# Designing an antibody against a folate-pathway kinase

The target is 2-amino-4-hydroxy-6-hydroxymethyldihydropteridine pyrophosphokinase, a folate biosynthesis enzyme, from Xanthomonadales. The site spans a strand, a helical stretch and a loop near the end of the sequence.

Target sequence: MKTDTTTSLSEMSPRVLLMLGSNVDAEQQLDAAMRLLDGQFGVIQRSGRHWTPAAGSTDAPAYLNQAVVIRSKLDRVRLRERLRAVESQLGRRRPSPEPGLCPIDIDAVGRWLPEFEVWDTKSYTAQYAQLPLRDIAPEGI

Starting antibody Fv: VH: EVQLLESGPGLVKPSQTLSLTCTVSGGSVSSLFYLWSWIRQHPGKGLEWIGYIFLKETTNYNPSLKSRVAMSVDTSKNQFSLTLSSVTAADTAVYYCARLYIFRGYFGIWGQGTLVTVSS VL: DIQMTQSPSSLSASVGDRVTIACRASQSINQWVNWYQQKPGKAPKLLIYAASNLHSGVPSRFSGSGSGTDFTLTISSVRPEDFATYFCQQAYSFPLTFGQGTKVDIK

Predicted structure:
């Protein structure tokens, strides 16, 4: 018999806020990233998708951005390694062979443990994050 | 009850630096949900967002003012501050500090405002 | 930068009148407009956020509507305390920008 105890332990893993972006085949890339993240961690919440201009560059295509909440017990360093593996699987290369093009970018922004803490203040306050964060935020905060 | 109060000189001479401090009471300047902002209102004109500071280090400034603006936080005094360098008469305005709610993009709490006049 | 243009710049109204103030954005901002009331010598006060949501403590005679580029603030029956200047503000992208204001005067 599968018990609530096993499910409860999995459900008690810390929530981690991710910010995803893509400016190349963006809908398909975000869909693929979502499947990989759901398979590896479990996606428990996601924002709508919102277009923003590429930061700083005048010629790069617009980004499609989405916030995602996953569960993970990994520390920040190990989580970043796993997220970079997902990026590589989806065609991200470092250094980029085509300046201004980003097939997928996945940033770990912060974590609830149980209080929210910000890991990446730049991502958390960036223009591209504002609308996705509004979709996820609890009412009345 | 969160309250904001501006303080600083009301008269500044051209080419000098305008300095203002906002004291936060009833809440923490280190909140993760608010962008601590400055907004000014020119005589007979509308409101202009100057910028915000988040925590001690993350700032975003209106491009129209970016070269002359700096902001800082003093967590021990629960204050955030604005400096505007090389002022001219065009910088005469009522200056407000305000608390921007990051998840809805609104200014829910404002200071009372302080008039700063730039005059020789 | 996103420009916010209010109309009219001023209007006169009698107590009990229905007042409508328009705000137009220079590009689509979805529902991300906020409205403020400012009385002389006072700071602005938030009335409406995200186009149509009443901020806590705001009387129900205030309402907002619109999406995209065209937004409206309505006072269904103006009261003496409503004679003030009203501002819209876009919350879609930085820099945050305000409309020029609409002054509502007593007739």

All structures and outcomes here are computed predictions, and none has been measured. Numbering is sequential along each chain. Antibody residues are marked heavy-chain or light-chain, and unmarked residues are the target's. Each round is compared with the parent, the best design so far.

## The light-chain CDR3 and heavy-chain CDR1

Problem 1. Light-chain Ser93 rests against Gln127. Is S93D predicted to improve on the parent?

Solution. No, it is a large step backward. The variant has no reliable modelled pose, so contacts cannot explain it, though a negative charge may be unwelcome here.

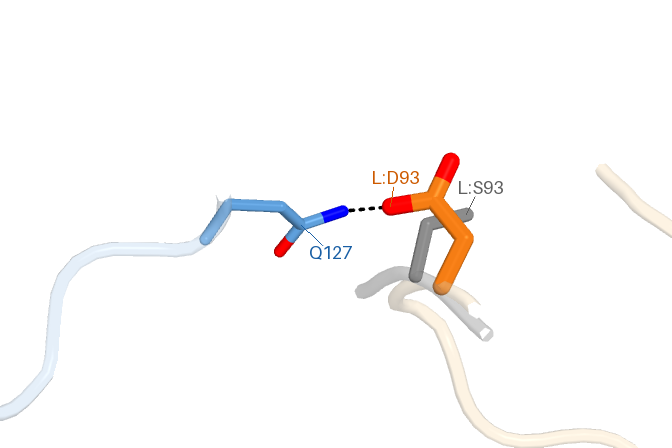
Light-chain S93D beside Gln127, with the old side chain gray, the new one orange and target residues blue. These views use one predicted model apiece and draw its polar contacts as dashes; the discussion ignores those that don't recur across predictions.

Problem 2. Heavy-chain Leu32 packs against Phe116 and Val118, and its backbone hydrogen-bonds to Tyr124. Light-chain Ala91 bonds to Arg134 through its backbone. What affinity change is expected from heavy-chain L32G with light-chain A91S?

Solution. A predicted increase, and both substitutions enter the parent. The two backbone bonds survive. Heavy-chain Phe33, Phe54 and Ile102 gain contacts with Pro138, Val118 and Leu133 respectively, while heavy-chain Arg104 loses its salt bridge to Glu139. Removing the leucine may let neighbours settle differently, but this round cannot separate the substitutions.

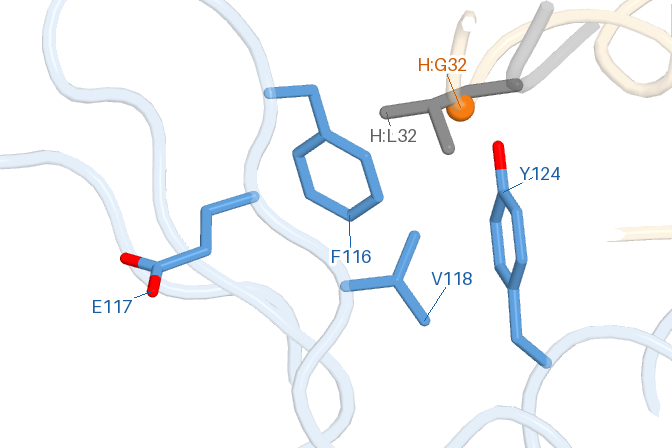
Heavy-chain L32G with Phe116, Glu117, Val118 and Tyr124.

Problem 3. Light-chain Tyr92 lies against Leu131, with a backbone hydrogen bond to Gln127. Would predicted binding be better or worse after Y92I?

Solution. Worse. Isoleucine keeps both contacts, but heavy-chain Phe103 leaves Tyr124 and heavy-chain Arg104 loses a bond to the Arg134 backbone. A branched side chain may support the interface less well than a flat ring.

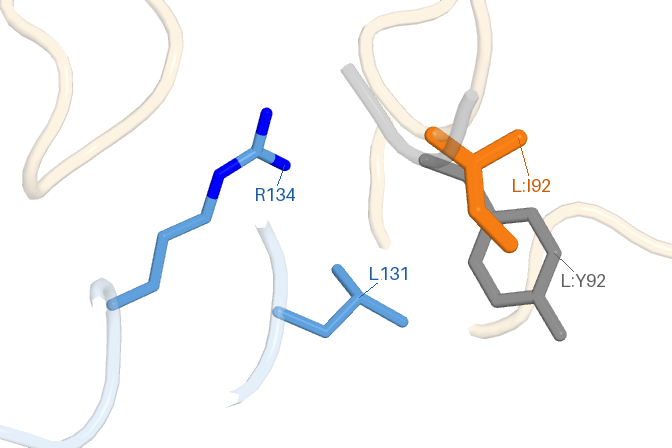
Light-chain Y92I with Leu131 and Arg134.

Problem 4. Is Y92L, replacing the same light-chain tyrosine against Leu131, a predicted improvement?

Solution. No, it falls far behind, and no dependable pose emerges. Together with isoleucine, it suggests that hydrophobicity alone is insufficient here.

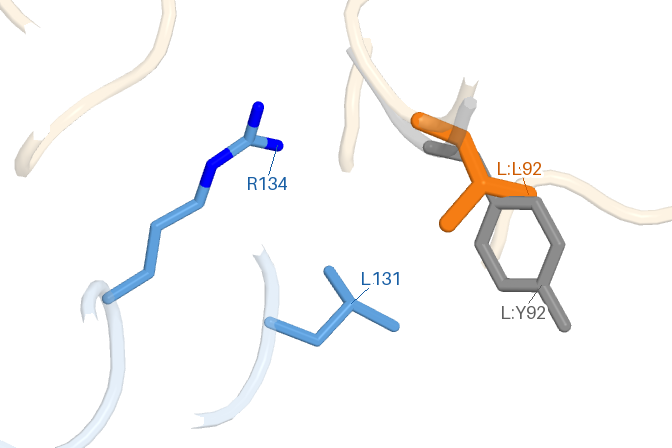
Light-chain Y92L with Leu131 and Arg134.

Problem 5. Light-chain Ser91 holds Arg134 by a backbone hydrogen bond. How is S91K expected to change affinity?

Solution. A large decrease is predicted, with the pose left uncertain. Lysine is long and positive, so it could both crowd and repel the target's arginine.

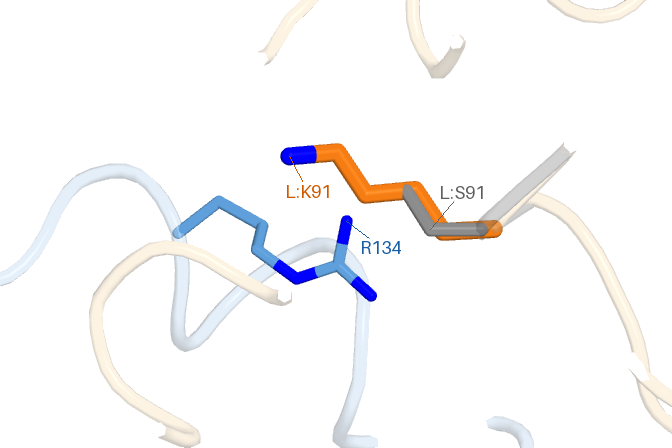
Light-chain S91K near Arg134, with the variant laid onto the parent's pose.

Problem 6. Heavy-chain Phe33 contacts Phe116 and Pro138. Should the antibody bind better or worse after F33Y?

Solution. Much better, by prediction, and Y33 is carried forward in the heavy chain. The tyrosine hydrogen-bonds to Trp112 and packs against Phe116 and Ile141. Heavy-chain Tyr101 regains Ile141 and heavy-chain Phe103 regains Ala137, although heavy-chain Tyr52 and Arg104 each lose a hydrogen bond. The added hydroxyl probably anchors the ring while preserving aromatic packing.

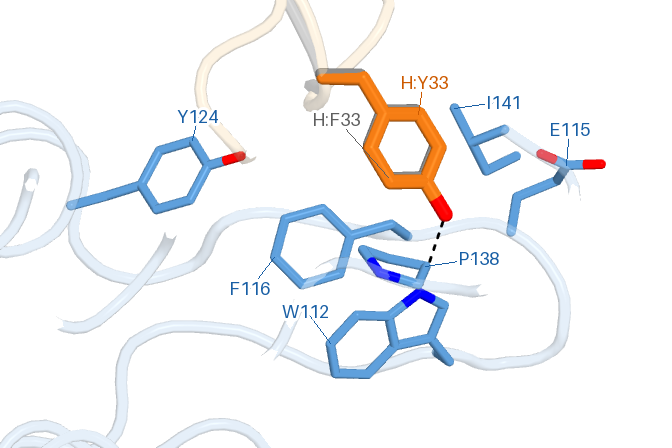
Heavy-chain F33Y with Trp112, Glu115, Phe116, Tyr124, Pro138 and Ile141.

Problem 7. Light-chain Ser93 now only grazes Gln127. Does the prediction favor S93P over the parent?

Solution. Yes, it is an improvement and joins the parent. Proline also just grazes Gln127, but light-chain Tyr92 now packs against that residue and bonds to its backbone, replacing the bond from its own backbone. Heavy-chain Phe103 gains Phe116. Proline may stiffen the loop in a useful shape, which aspartate would not do.

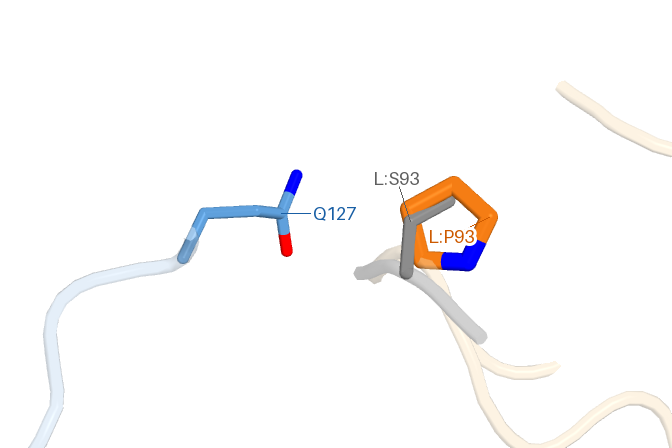
Light-chain S93P beside Gln127.

## The heavy-chain CDR3 and its neighbours

Problem 8. Heavy-chain Tyr33 bonds to Trp112 and packs against Phe116 and Ile141, while heavy-chain Arg104 skims Arg134 and Ala137. What is the expected affinity change for Y33R with R104Y?

Solution. A large predicted decrease. Heavy-chain Arg33 forms a salt bridge with Glu115 and a backbone bond to Tyr124, and heavy-chain Tyr104 meets Ala137. However, the original contacts of the position 33 tyrosine vanish, and heavy-chain Ile102 loses Leu133. The salt bridge may be poor compensation, though neither substitution can be blamed alone.

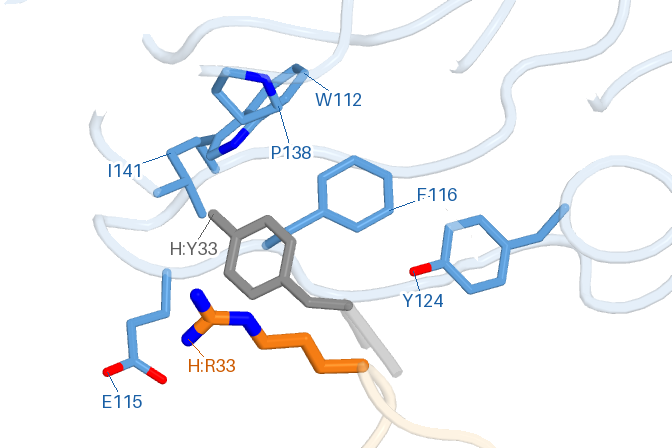
Heavy-chain Y33R with Trp112, Glu115, Phe116, Tyr124, Pro138 and Ile141.

Problem 9. Heavy-chain Ile102 sits against Tyr124, Gln130 and Leu133. Would I102E strengthen or weaken modelled binding?

Solution. It weakens it greatly. Glutamate still touches Tyr124 and Leu133 but loses Gln130, and heavy-chain Tyr33 lets go of Trp112 and Ile141. Placing a carboxylate on this largely nonpolar patch probably costs it water without supplying a charged partner.

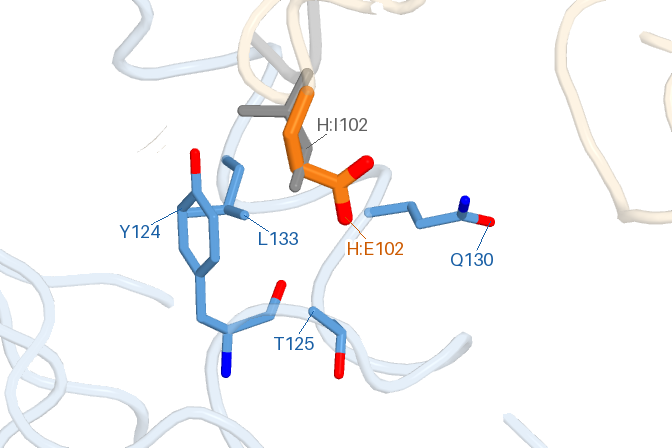
Heavy-chain I102E with Tyr124, Thr125, Gln130 and Leu133.

## The heavy-chain CDR2

Problem 10. Heavy-chain Tyr52 makes only glancing contact with Thr125. Is Y52T predicted to be an improvement?

Solution. No, it is a step backward. Threonine has no lasting target contact. Heavy-chain Phe54 loses Thr125, and heavy-chain Tyr33 and Tyr101 lose Ile141, although the former gains a bond to Glu115. The effect seems indirect, perhaps through altered loop shape.

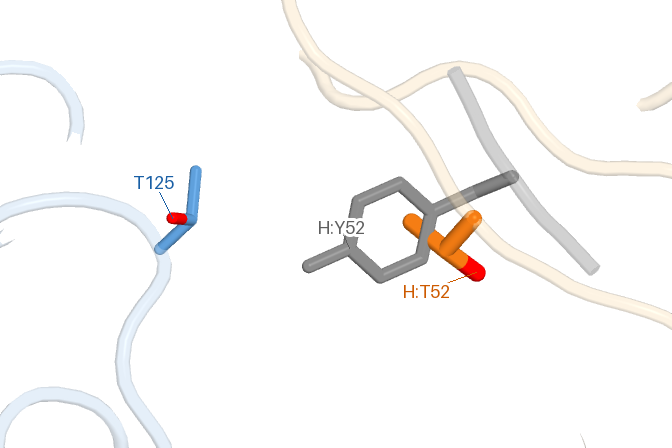
Heavy-chain Y52T near Thr125.

Problem 11. Heavy-chain Tyr52 brushes Thr125, while light-chain Tyr92 bonds to the Gln127 backbone and packs against Gln127, Gln130 and Leu131. What should heavy-chain Y52P with light-chain Y92R do to affinity?

Solution. A steep decrease is predicted, and the antibody shifts on the target. The proline makes no steady contact, the arginine retains only Leu131, and heavy-chain Tyr33 and Tyr101 lose Ile141. Losing the light-chain ring fits rounds 3 and 4, but proline could also distort its own loop.

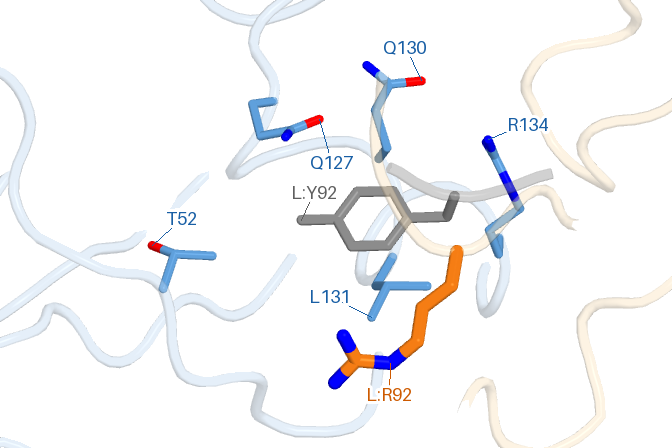
Light-chain Y92R with Thr52, Gln127, Gln130, Leu131 and Arg134.

Problem 12. Heavy-chain Tyr52 still lies at the edge of Thr125. Would predicted binding be better or worse after Y52D?

Solution. Neither, it should be similar, so the parent stays. Aspartate has no persistent target contact. Heavy-chain Ile102 gains Thr125, heavy-chain Phe103 loses Phe116, and light-chain Tyr92 loses its bond to Gln127. The ring at heavy-chain position 52 appears dispensable, and the contacts do not clearly explain why aspartate fares better than threonine.

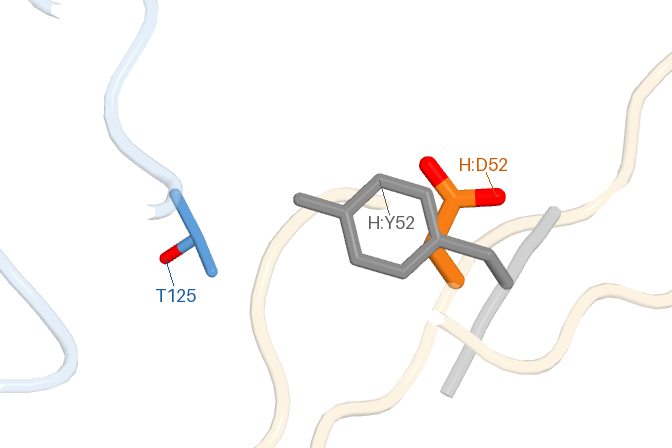
Heavy-chain Y52D near Thr125.

## Around Arg134, Gln127 and Phe116

Problem 13. Heavy-chain Gly105 is just within reach of Arg134, and the backbone of light-chain Phe94 bonds to Gln127. Is heavy-chain G105L with light-chain F94L a predicted improvement?

Solution. No, it is a major setback. Heavy-chain Leu105 only skims Gln130 and Arg134, and light-chain Leu94 loses the Gln127 bond. Heavy-chain Ile102 also leaves Gln130 and Leu133. Added bulk in place of glycine or loss of the aromatic ring could disturb the loops, and their shares are unknown.

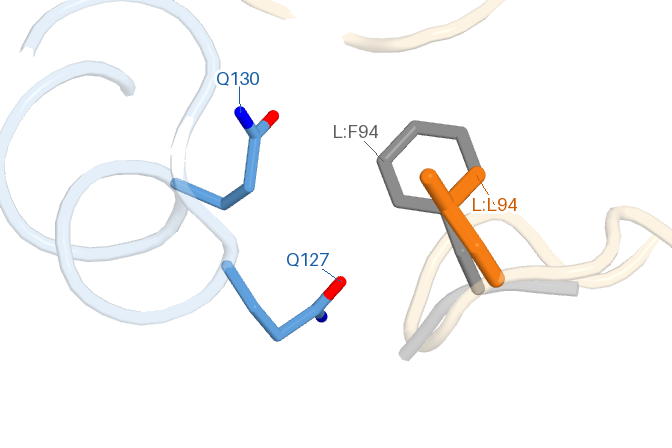
Light-chain F94L with Gln127 and Gln130.

Problem 14. Light-chain Ser91 now bonds to Arg134 through both backbone and side chain. What affinity change is expected for S91A?

Solution. None to speak of is predicted, and serine is retained. Alanine keeps the backbone bond, so the hydroxyl seems to add little. This suggests that heavy-chain L32G drove the gain in round 2, although the parent has changed since then.

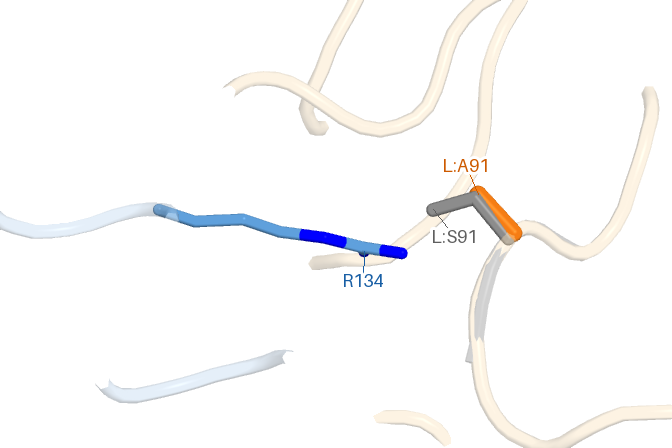
Light-chain S91A beside Arg134.

Problem 15. Heavy-chain Tyr33 engages Trp112, Phe116 and Ile141. Would Y33F make modelled binding better or worse?

Solution. Worse. Phenylalanine keeps Phe116 but loses the Trp112 bond and Ile141, and heavy-chain Phe103 slips off Phe116. Since only the hydroxyl is removed, this supports the reading of round 6.

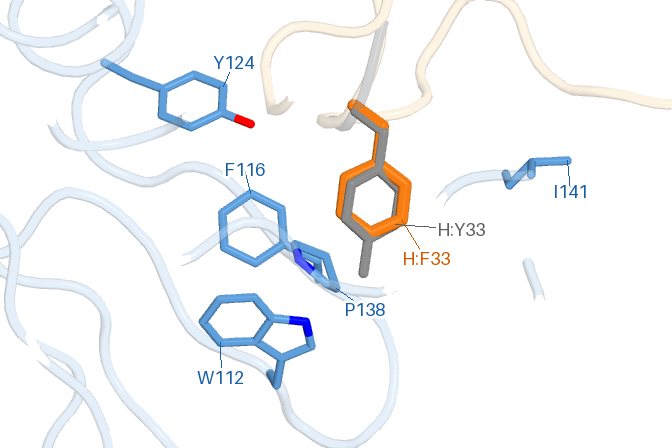
Heavy-chain Y33F with Trp112, Phe116, Tyr124, Pro138 and Ile141.

Problem 16. Light-chain Ser91 has two hydrogen bonds to Arg134. Is S91R predicted to improve on the parent?

Solution. No, it is far worse. The arginine bonds to and packs against Gln130, giving up both links to Arg134. As with lysine, a long positive side chain seems ill suited to a spot where small, neutral serine and alanine both fit.

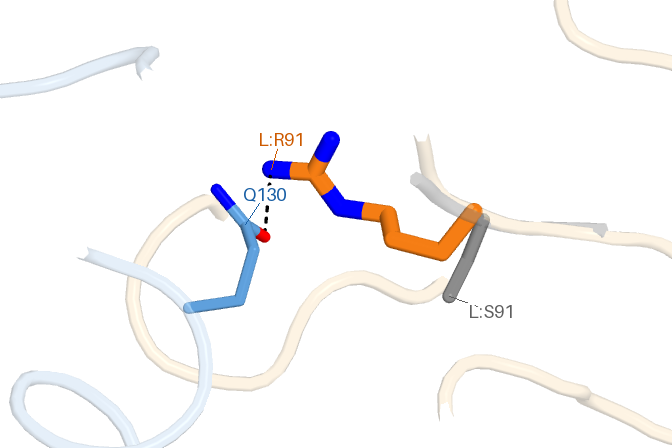
Light-chain S91R near Gln130, with the parent laid onto the variant's pose.

## What this target wants from a binder

The best design comes from round 7 and carries heavy-chain L32G and F33Y with light-chain A91S and S93P. It is predicted to bind far better than the start, with a confidently modelled interface.

Final sequence: VH: EVQLLESGPGLVKPSQTLSLTCTVSGGSVSSGYYLWSWIRQHPGKGLEWIGYIFLKETTNYNPSLKSRVAMSVDTSKNQFSLTLSSVTAADTAVYYCARLYIFRGYFGIWGQGTLVTVSS VL: DIQMTQSPSSLSASVGDRVTIACRASQSINQWVNWYQQKPGKAPKLLIYAASNLHSGVPSRFSGSGSGTDFTLTISSVRPEDFATYFCQQSYPFPLTFGQGTKVDIK

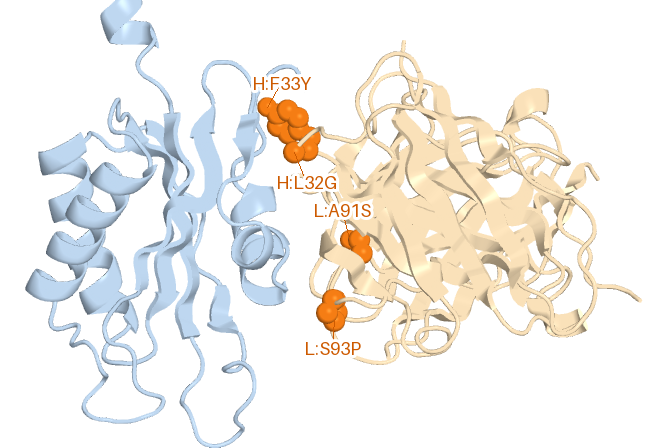
The whole final complex, with the target pale blue, the antibody pale orange and side chains that differ from the start as orange spheres.

The predictions favor tyrosine at heavy-chain position 33, bonding to Trp112 and packing against Phe116 and Ile141, probably helped by glycine at heavy-chain position 32. They favor nonpolar heavy-chain Ile102 against Tyr124 and Leu133. Heavy-chain Phe54 and Phe103 and light-chain Trp32 also supply aromatic packing in the model, though none was varied.

In the light chain, the predictions favor a small neutral residue at 91 with its backbone bonded to Arg134, tyrosine at 92 against Gln127, Gln130 and Leu131, and proline at 93.

They disfavor lysine or arginine at light-chain 91, isoleucine or leucine at light-chain 92, aspartate at light-chain 93 and glutamate at heavy-chain 102. Heavy-chain 52 tolerates aspartate but does worse with threonine, so even a position with little target contact deserves care.